The target is a death domain-containing protein from bacteria, and the chain shown may be only one domain of it.

Target sequence: MPAVVVANEWVETARLFGDPENVITDALRNYSIEQCQQRINQAVAQITGYKQQYHCDYKHFHRAIQIDESFLTQIEAQNPLWEEDTMEWEYWLEEQQVWLNRLGDILRR

Starting nanobody, with residues numbered sequentially along the chain: QVQLVETGGGLVQPGGSLRLSCTASGFTFSDYAMTWYRQAPGKQRELVAVISDDGDTTNYTDSVRGRFTISRDNTKNMVYLQMNSLKPEDTAVYYCNVLDGDSWGQGTQVTVSS

Co-folded model of the target and the binder:
């Protein structure tokens, strides 16, 4: 397992707050939690945008474009880029799930 | 205006159980992952549990895994925390929030003492 070298100045700074190894580990854990939260919130913002644009959640949208001819006709008339939007909507749903899983891994440490 | 109201705290003996509830308003609740945080005296607020917007994914810190269960009811705009096998170290004020939210309720005090 590769190691990361931490400059002595930061080790001494960490020592002000407790055992340096624990302080550094806790700081990295907290930073990583915050980074995951930001990426989840970014995905949520995109997903919410598509829910507002299409007036439904993705599960309903995905099913309706396959089985509801009236719905599909309306979507094609009002949202000519709907196929591209479907791909992006799916991407952000997957992105949200990826970062939720990563957050879970971090919380277990 | 985002409002979060936590209830269900109390004084329990070690090994006991409590069920916390959180009522949320002022935003589209079903669009957001929800969290429980806790803050013990003299310590920073820490994330305890997360539940995804649809409820399908849950995550917990290691210290509560297997003992606490987060759940939600999107029809009632509520999130819950079932706490079993409580320990003195679980003593804290418990808060719910959206993930990384800026608005906080008063919290609910959980005290576990022998």
């Amino acid at each position: 397992m590769p190691a990361v070298v931490v400059a002595n100045e930061w080790v001494e700074t960490a020592r002000l707050f407790g055992d340096p190894e624990n302080v550094i580990t806790d700081a990295l854990r907290n930073y990583s939690i915050e980074q995951c939260q930001q990426r989840i919130n970014q995905a949520v913002a995109q997903i919410t945008g598509y829910k507002q644009q299409y007036h439904c959640d993705y599960k309903h949208f995905h099913r309706a474009i396959q089985i509801d001819e009236s719905f599909l006709t309306q979507i094609e008339a009002q949202n000519p880029l709907w196929e591209e939007d479907t791909m992006e909507w799916e991407y952000w749903l997957e992105e949200q799930q990826v970062w939720l899983n990563r957050l879970g891994d971090i919380l277990r440490r | 205006q985002v409002q979060l109201v936590e209830t269900g705290g109390g004084l329990v003996q070690p090994g006991g159980s409590l069920r916390l509830s959180c009522t949320a308003s002022g935003f589209t609740f079903s669009d957001y992952a929800m969290t429980w945080y806790r803050q013990a005296p003299g310590k920073q607020r820490e994330l305890v549990a997360v539940i995804s917007d649809d409820g399908d994914t849950t995550n917990y810190t290691d210290s509560v895994r297997g003992r606490f269960t987060i759940s939600r009811d999107n029809t009632k705009n509520m999130v819950y925390l079932q706490m079993n096998s409580l320990k003195p170290e679980d003593t804290a004020v418990y808060y719910c929030n959206v993930l990384d939210g800026d608005s906080w309720g008063q919290g609910t005090q959980v005290t576990v003492s022998s």

Both the structures and the verdicts on binding given here are computed predictions of interface quality, and no experiment stands behind them.

The first candidate carries the change Ser52Gln, in the second complementarity-determining loop (CDR2). It scores far below the starting design. In the starting design, Ser52 only grazes the target's Leu100, so this small side chain contributes little direct contact. With glutamine there, the predicted complex is too uncertain for its contacts to be read. A plausible reason is size: glutamine is much longer than serine and may not fit where serine does. The starting design remains the one to build on.

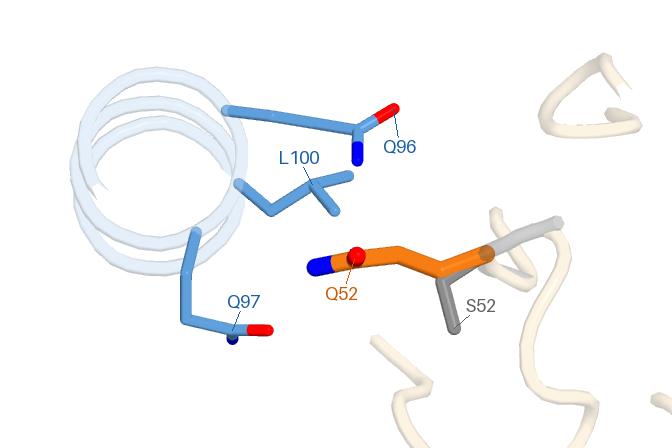
Ser52Gln, with the old side chain in gray, the new one in orange and the target's Gln96, Gln97 and Leu100 in blue. The close-ups each come from a single predicted structure, whose polar contacts are dashed; the text follows the consensus of the predictions, so the two can differ.

The next candidate changes the third loop (CDR3) with Gly101Ser, and it too is predicted to bind far more weakly than the starting design. Gly101 has no steady contact with the target, so no lost interaction accounts for the drop. The modelled complex again becomes unreliable. Glycine has no side chain, and adding even a small one may disturb this short loop, though the contacts cannot confirm that. Gly101 stays.

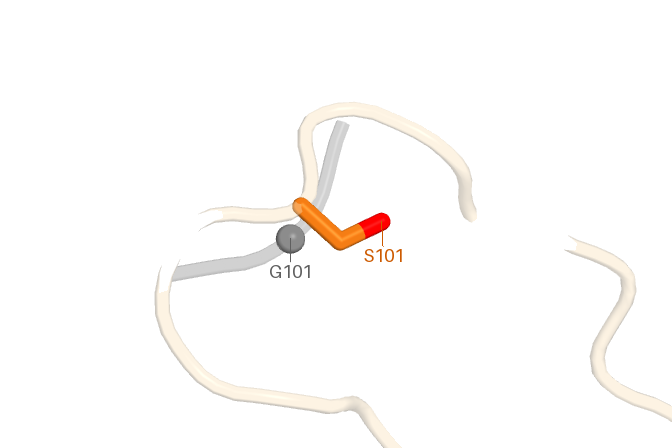
Gly101Ser in CDR3, with no target residue close enough to be drawn.

Asp53Tyr returns to CDR2, and predicted affinity falls sharply. Asp53 sits at the edge of the interface, lightly touching the target's Lys51 and Gln96. Tyrosine replaces a small, negatively charged side chain with a large aromatic one, and no dependable placement of the complex results. The added bulk, the lost charge near Lys51, or both may be to blame. The starting design is still the best so far.

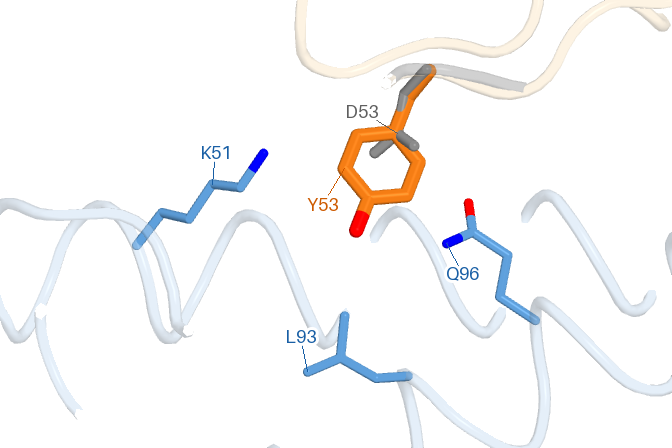
Asp53Tyr in CDR2, shown with the target's Lys51, Leu93 and Gln96.

With Asp100Ser, in CDR3, the candidate ranks better than the starting design. Asp100 lies against the target's Gln37, and Ser100 keeps that contact. Elsewhere, the binder's Thr61 gains a hydrogen bond to the target's Arg29. Serine is smaller than aspartate and carries no charge, which may suit a position beside the neutral, polar Gln37. Asp100Ser is carried forward, and the design containing it becomes the best so far.

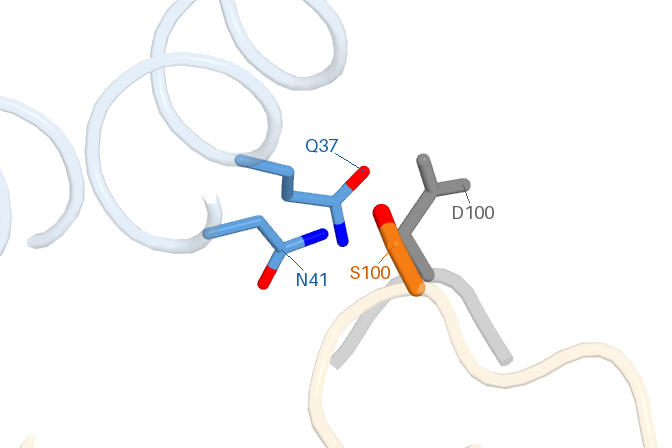
Asp100Ser in CDR3, beside the target's Gln37 and Asn41.

Asp53Met, tested on that new background, is predicted to weaken binding by a wide margin. Where Asp53 merely brushes Lys51 and Gln96, Met53 lies against the target's Ile47 and Gln96. The change therefore gains contact and still loses rank, and the contacts alone do not explain why. One possibility is that a flexible, greasy side chain is a poor exchange for a charged one at this edge. Asp53 is retained.

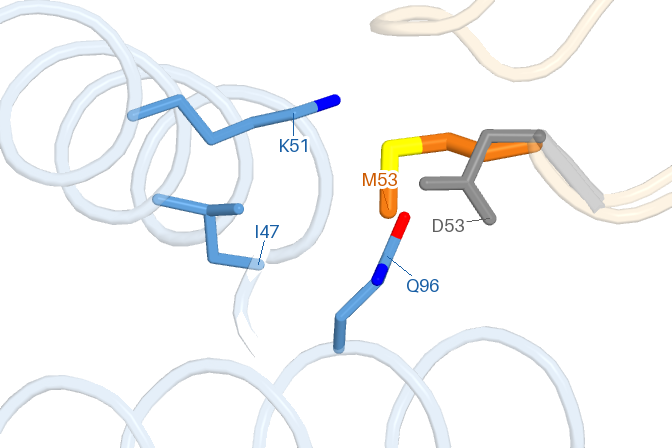
Asp53Met in CDR2, near the target's Ile47, Lys51 and Gln96.

Asp31Ile, in the first loop (CDR1), scores far below the best design so far. Asp31 forms a salt bridge with the target's Lys51, its negative charge pairing with the lysine's positive one. The model of the isoleucine variant is too unsure to show what replaces that link. Isoleucine has neither a charge nor a polar group to offer Lys51, which may contribute to the large drop. Asp31 stays in place.

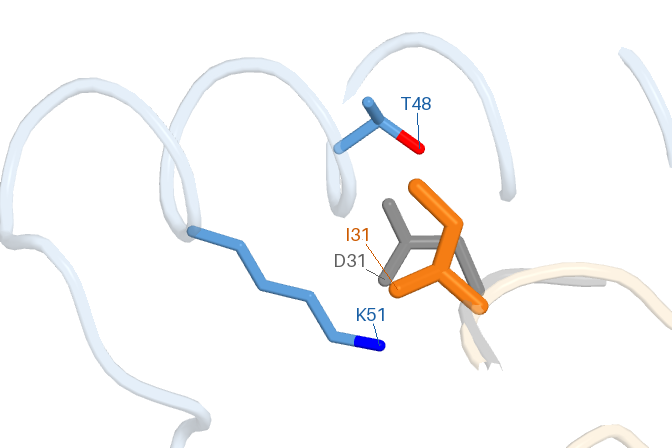
Asp31Ile in CDR1, facing the target's Thr48 and Lys51.

Leu99Tyr, in CDR3, is also predicted to bind much more weakly. Leu99 nestles against the target's Gln37 and Ile40, putting a greasy side chain on a partly greasy patch. Once tyrosine takes its place, the predicted arrangement can no longer be trusted. Tyrosine is larger than leucine and carries a polar hydroxyl, so it may be too bulky for this spot. The best design so far keeps Leu99.

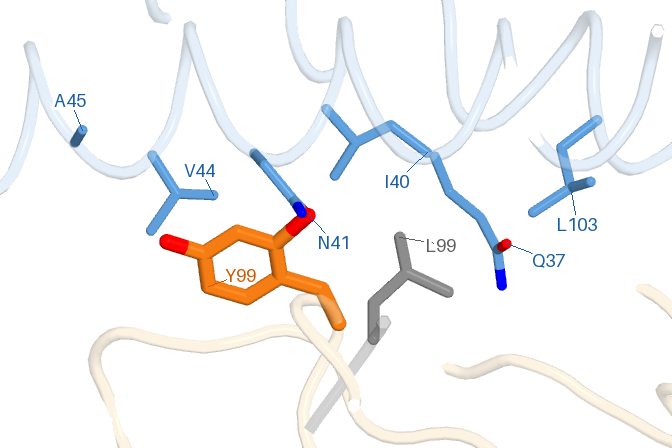
Leu99Tyr in CDR3, surrounded by the target's Gln37, Ile40, Asn41, Val44, Ala45 and Leu103.

Leu99Ile changes the same residue, and this candidate is predicted to bind more tightly than the best design so far. Ile99 keeps its predecessor's contacts with Gln37 and Ile40. The gains appear around it: the binder's Leu47 and Val50 now both reach the target's Leu103, and Ser100 makes a hydrogen bond to the backbone of Gln37. Isoleucine has the same size and greasy character as leucine but a different shape, and that shape may let the neighboring residues settle better. Leu99Ile joins Asp100Ser in the best design so far.

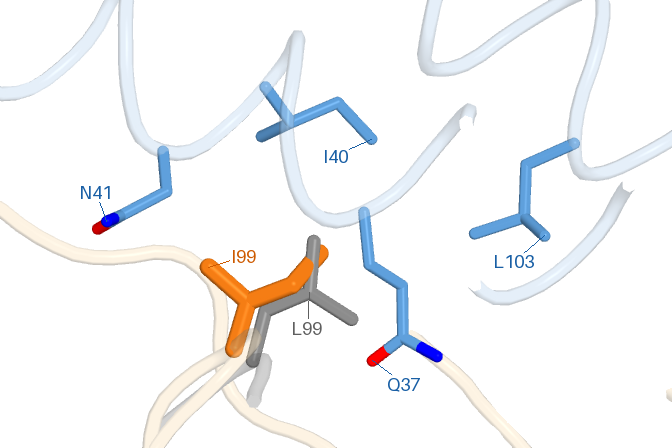
Leu99Ile in CDR3, with the target's Gln37, Ile40, Asn41 and Leu103.

Asn59Arg, in CDR2, ranks worse. Asn59 forms a hydrogen bond to the backbone of the target's Leu100 and rests against Gly104. Arginine keeps the contact with Gly104 and adds both packing and a hydrogen bond to the target's Asn101, but the bond to Leu100 is gone. The new interactions apparently do not repay that loss, perhaps because the compact asparagine suits the site better than a long, charged side chain. Asn59 is kept.

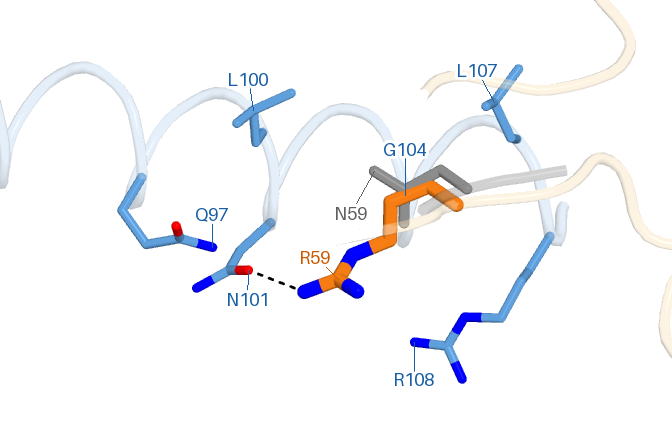
Asn59Arg in CDR2, with the target's Gln97, Leu100, Asn101, Gly104, Leu107 and Arg108.

Asp53Tyr is now tried again, this time with Ser100 and Ile99 present, and predicted affinity once more falls a long way. Here the model does give a readable contact: Tyr53 lies on the target's Gln96, while Asp53 had only skimmed Gln96 and Lys51. A firmer contact with Gln96 is evidently not enough. Losing a negative charge near the positive Lys51 may matter more, although the charge makes no salt bridge there. Asp53 remains.

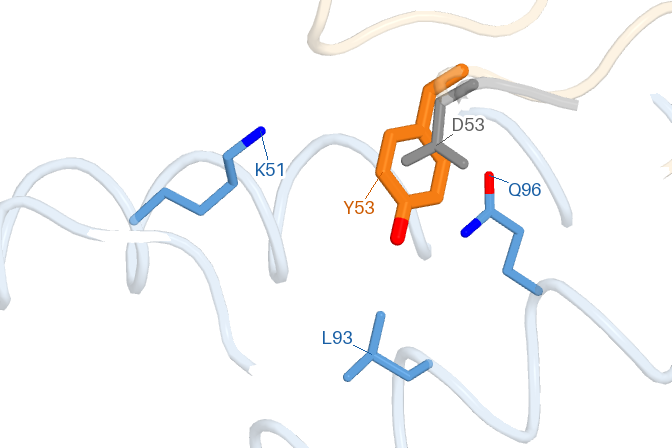
Asp53Tyr on the updated background, with the target's Lys51, Leu93 and Gln96.

Ala33Val, in CDR1, scores above the best design so far. Ala33 has no steady contact with the target, whereas Val33 reaches the target's Ile40. Ile99 also gains a contact with Asn41. Valine is slightly larger than alanine and equally nonpolar, so it probably fills space beside a greasy target residue that alanine leaves unused. Ala33Val is carried forward, and the best design so far now holds Val33, Ile99 and Ser100.

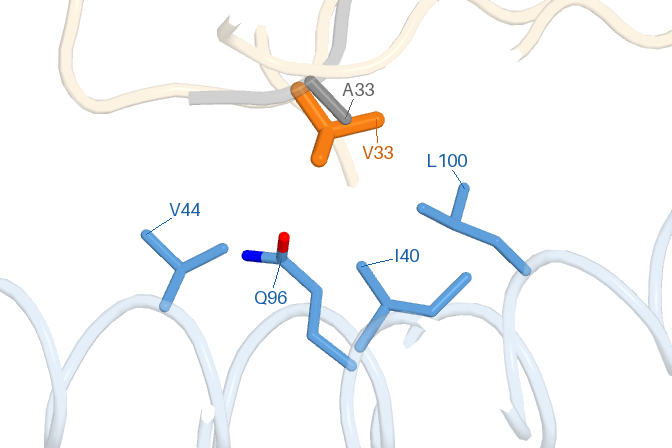
Ala33Val in CDR1, near the target's Ile40, Val44, Gln96 and Leu100.

Asp53Met gets a second test on this background, and it is predicted to weaken binding, this time by a plain rather than a large margin. Met53 touches the target's Val44, Ile47 and Gln96, a broader set of contacts than Asp53's light touches on Lys51 and Gln96. As before, more contact does not bring a better rank, and the listed contacts leave the reason open. The design keeps Asp53.

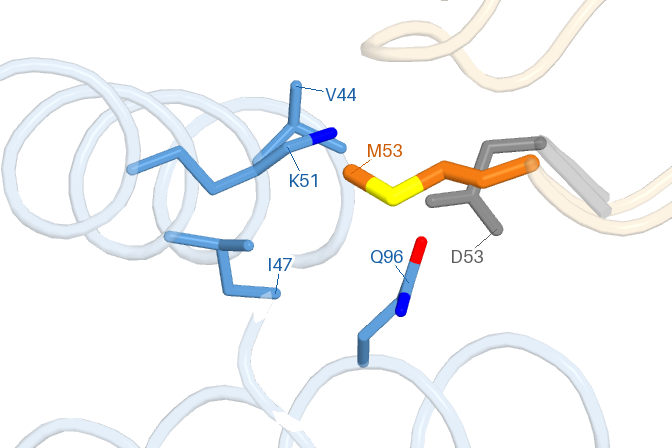
Asp53Met on the background with Val33, with the target's Val44, Ile47, Lys51 and Gln96.

Ser30Asp, in CDR1, leaves the predicted binding essentially unchanged. Ser30 sits at the fringe, just touching the target's Lys51, and Asp30 does no more. A negative charge near a lysine could in principle help, but no salt bridge appears, perhaps because the side chain remains too peripheral. With nothing gained, Ser30 stays.

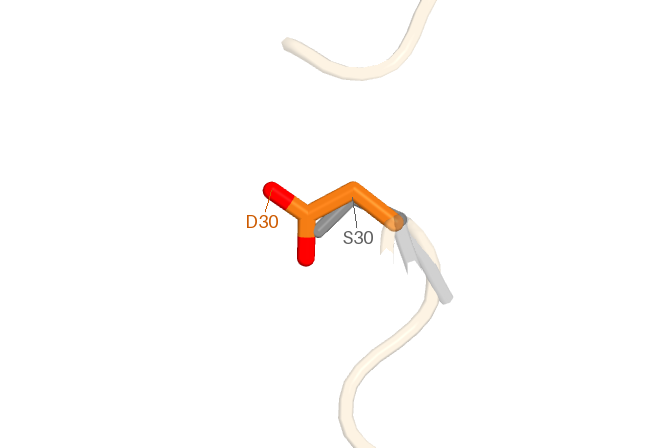
Ser30Asp in CDR1, with no target residue close enough to be drawn.

Asn59Phe brings an aromatic ring to CDR2, and the candidate ranks worse than the best design so far. Phe59 lies across the target's Leu100, Asn101 and Gly104, and the binder's Val33 also comes to touch Leu100. Against this, the hydrogen bond from Asn59 to the backbone of Leu100 disappears, as does Ile99's contact with Asn41. Phenylalanine's side chain cannot form the lost hydrogen bond, which may outweigh the extra packing. Asn59 holds its place.

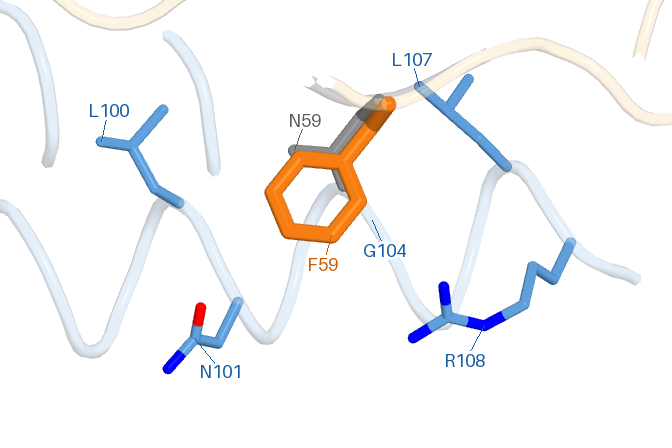
Asn59Phe in CDR2, with the target's Leu100, Asn101, Gly104, Leu107 and Arg108.

Asp31Tyr, in CDR1, comes out level with the best design so far. Asp31's salt bridge with Lys51 is lost, but Tyr31 lies against both Thr48 and Lys51. The broad aromatic side chain, which also has a polar hydroxyl, may compensate for the missing charge. Since the change brings no predicted advantage, Asp31 is retained.

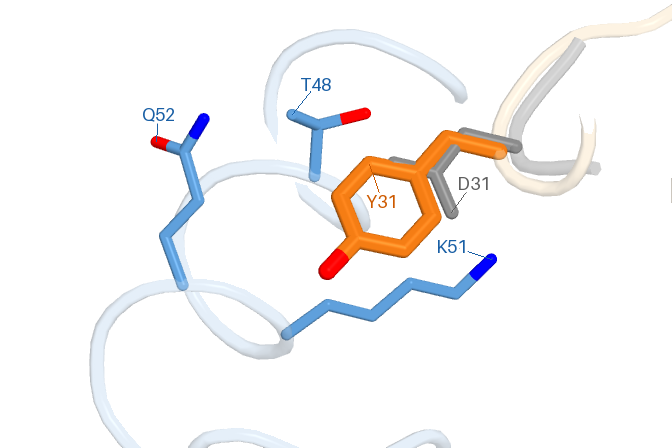
Asp31Tyr in CDR1, with the target's Thr48, Lys51 and Gln52.

Ile99Ser, in CDR3, is predicted to bind more weakly. Ile99 rests on Gln37, Ile40 and Asn41; Ser99 gives up that packing and keeps only a hydrogen bond from its own backbone to Asn41. Leu47 also loses Leu103, and Ser100 loses its hydrogen bond to the backbone of Gln37. Serine is probably too small and too polar to fill the place of a greasy side chain here. Ile99 stays.

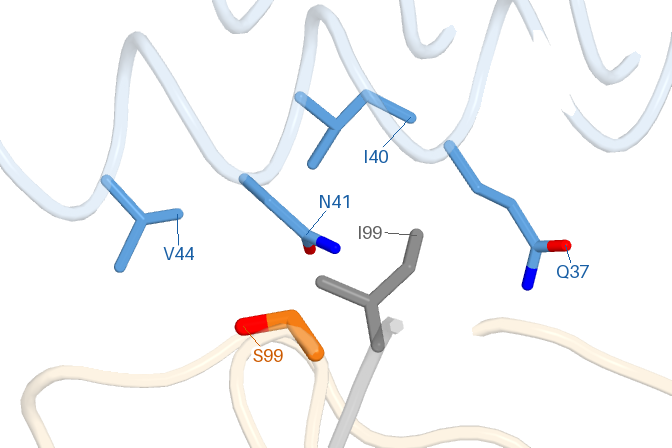
Ile99Ser in CDR3, with the target's Gln37, Ile40, Asn41 and Val44.

The overall best is therefore the design carrying Ala33Val/Leu99Ile/Asp100Ser, which is predicted to bind far more tightly than the starting nanobody.

Best design: QVQLVETGGGLVQPGGSLRLSCTASGFTFSDYVMTWYRQAPGKQRELVAVISDDGDTTNYTDSVRGRFTISRDNTKNMVYLQMNSLKPEDTAVYYCNVISGDSWGQGTQVTVSS

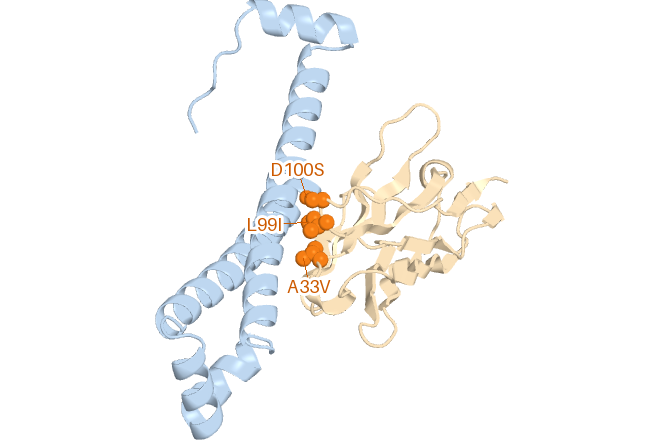
The whole complex, with the target in pale blue, the binder in pale orange and the three changed side chains as orange spheres.

What the predictions favor against this target is a greasy center with well-placed polar contacts around it. At position 99, a mid-sized branched nonpolar side chain suits Gln37 and Ile40: isoleucine ranks above leucine, while tyrosine and serine both fall short. Position 33 favors valine over alanine, beside Ile40. Position 100 favors small, uncharged serine over aspartate, next to Gln37.

Position 59 calls for asparagine, which bonds to the backbone of Leu100; arginine and phenylalanine gain other contacts but lose that one, and both rank worse. Position 31 faces Lys51 and accepts either aspartate or tyrosine, but not isoleucine. At position 53, aspartate is best kept, since tyrosine and methionine each fail on two backgrounds even when they add contact. Ser52 and Gly101 also look worth preserving, though only one replacement was tried at each. Position 30 appears indifferent to a change from serine to aspartate.

Other contacts in the best design come from residues never varied here, so their importance is untested: Tyr32 on Val44, Tyr37 with Gln37, Leu47 on Leu103 and Leu107, Thr57 with Gln97, Thr61 with Arg29, and Asp62 with Leu107 and Arg108. Arg65 lies against Arg108, placing like charges close together, which makes it a reasonable position to examine. Above all, the predictions warn against judging a change by the amount of contact it adds: at positions 53 and 59, larger side chains touch more of the target and still rank worse.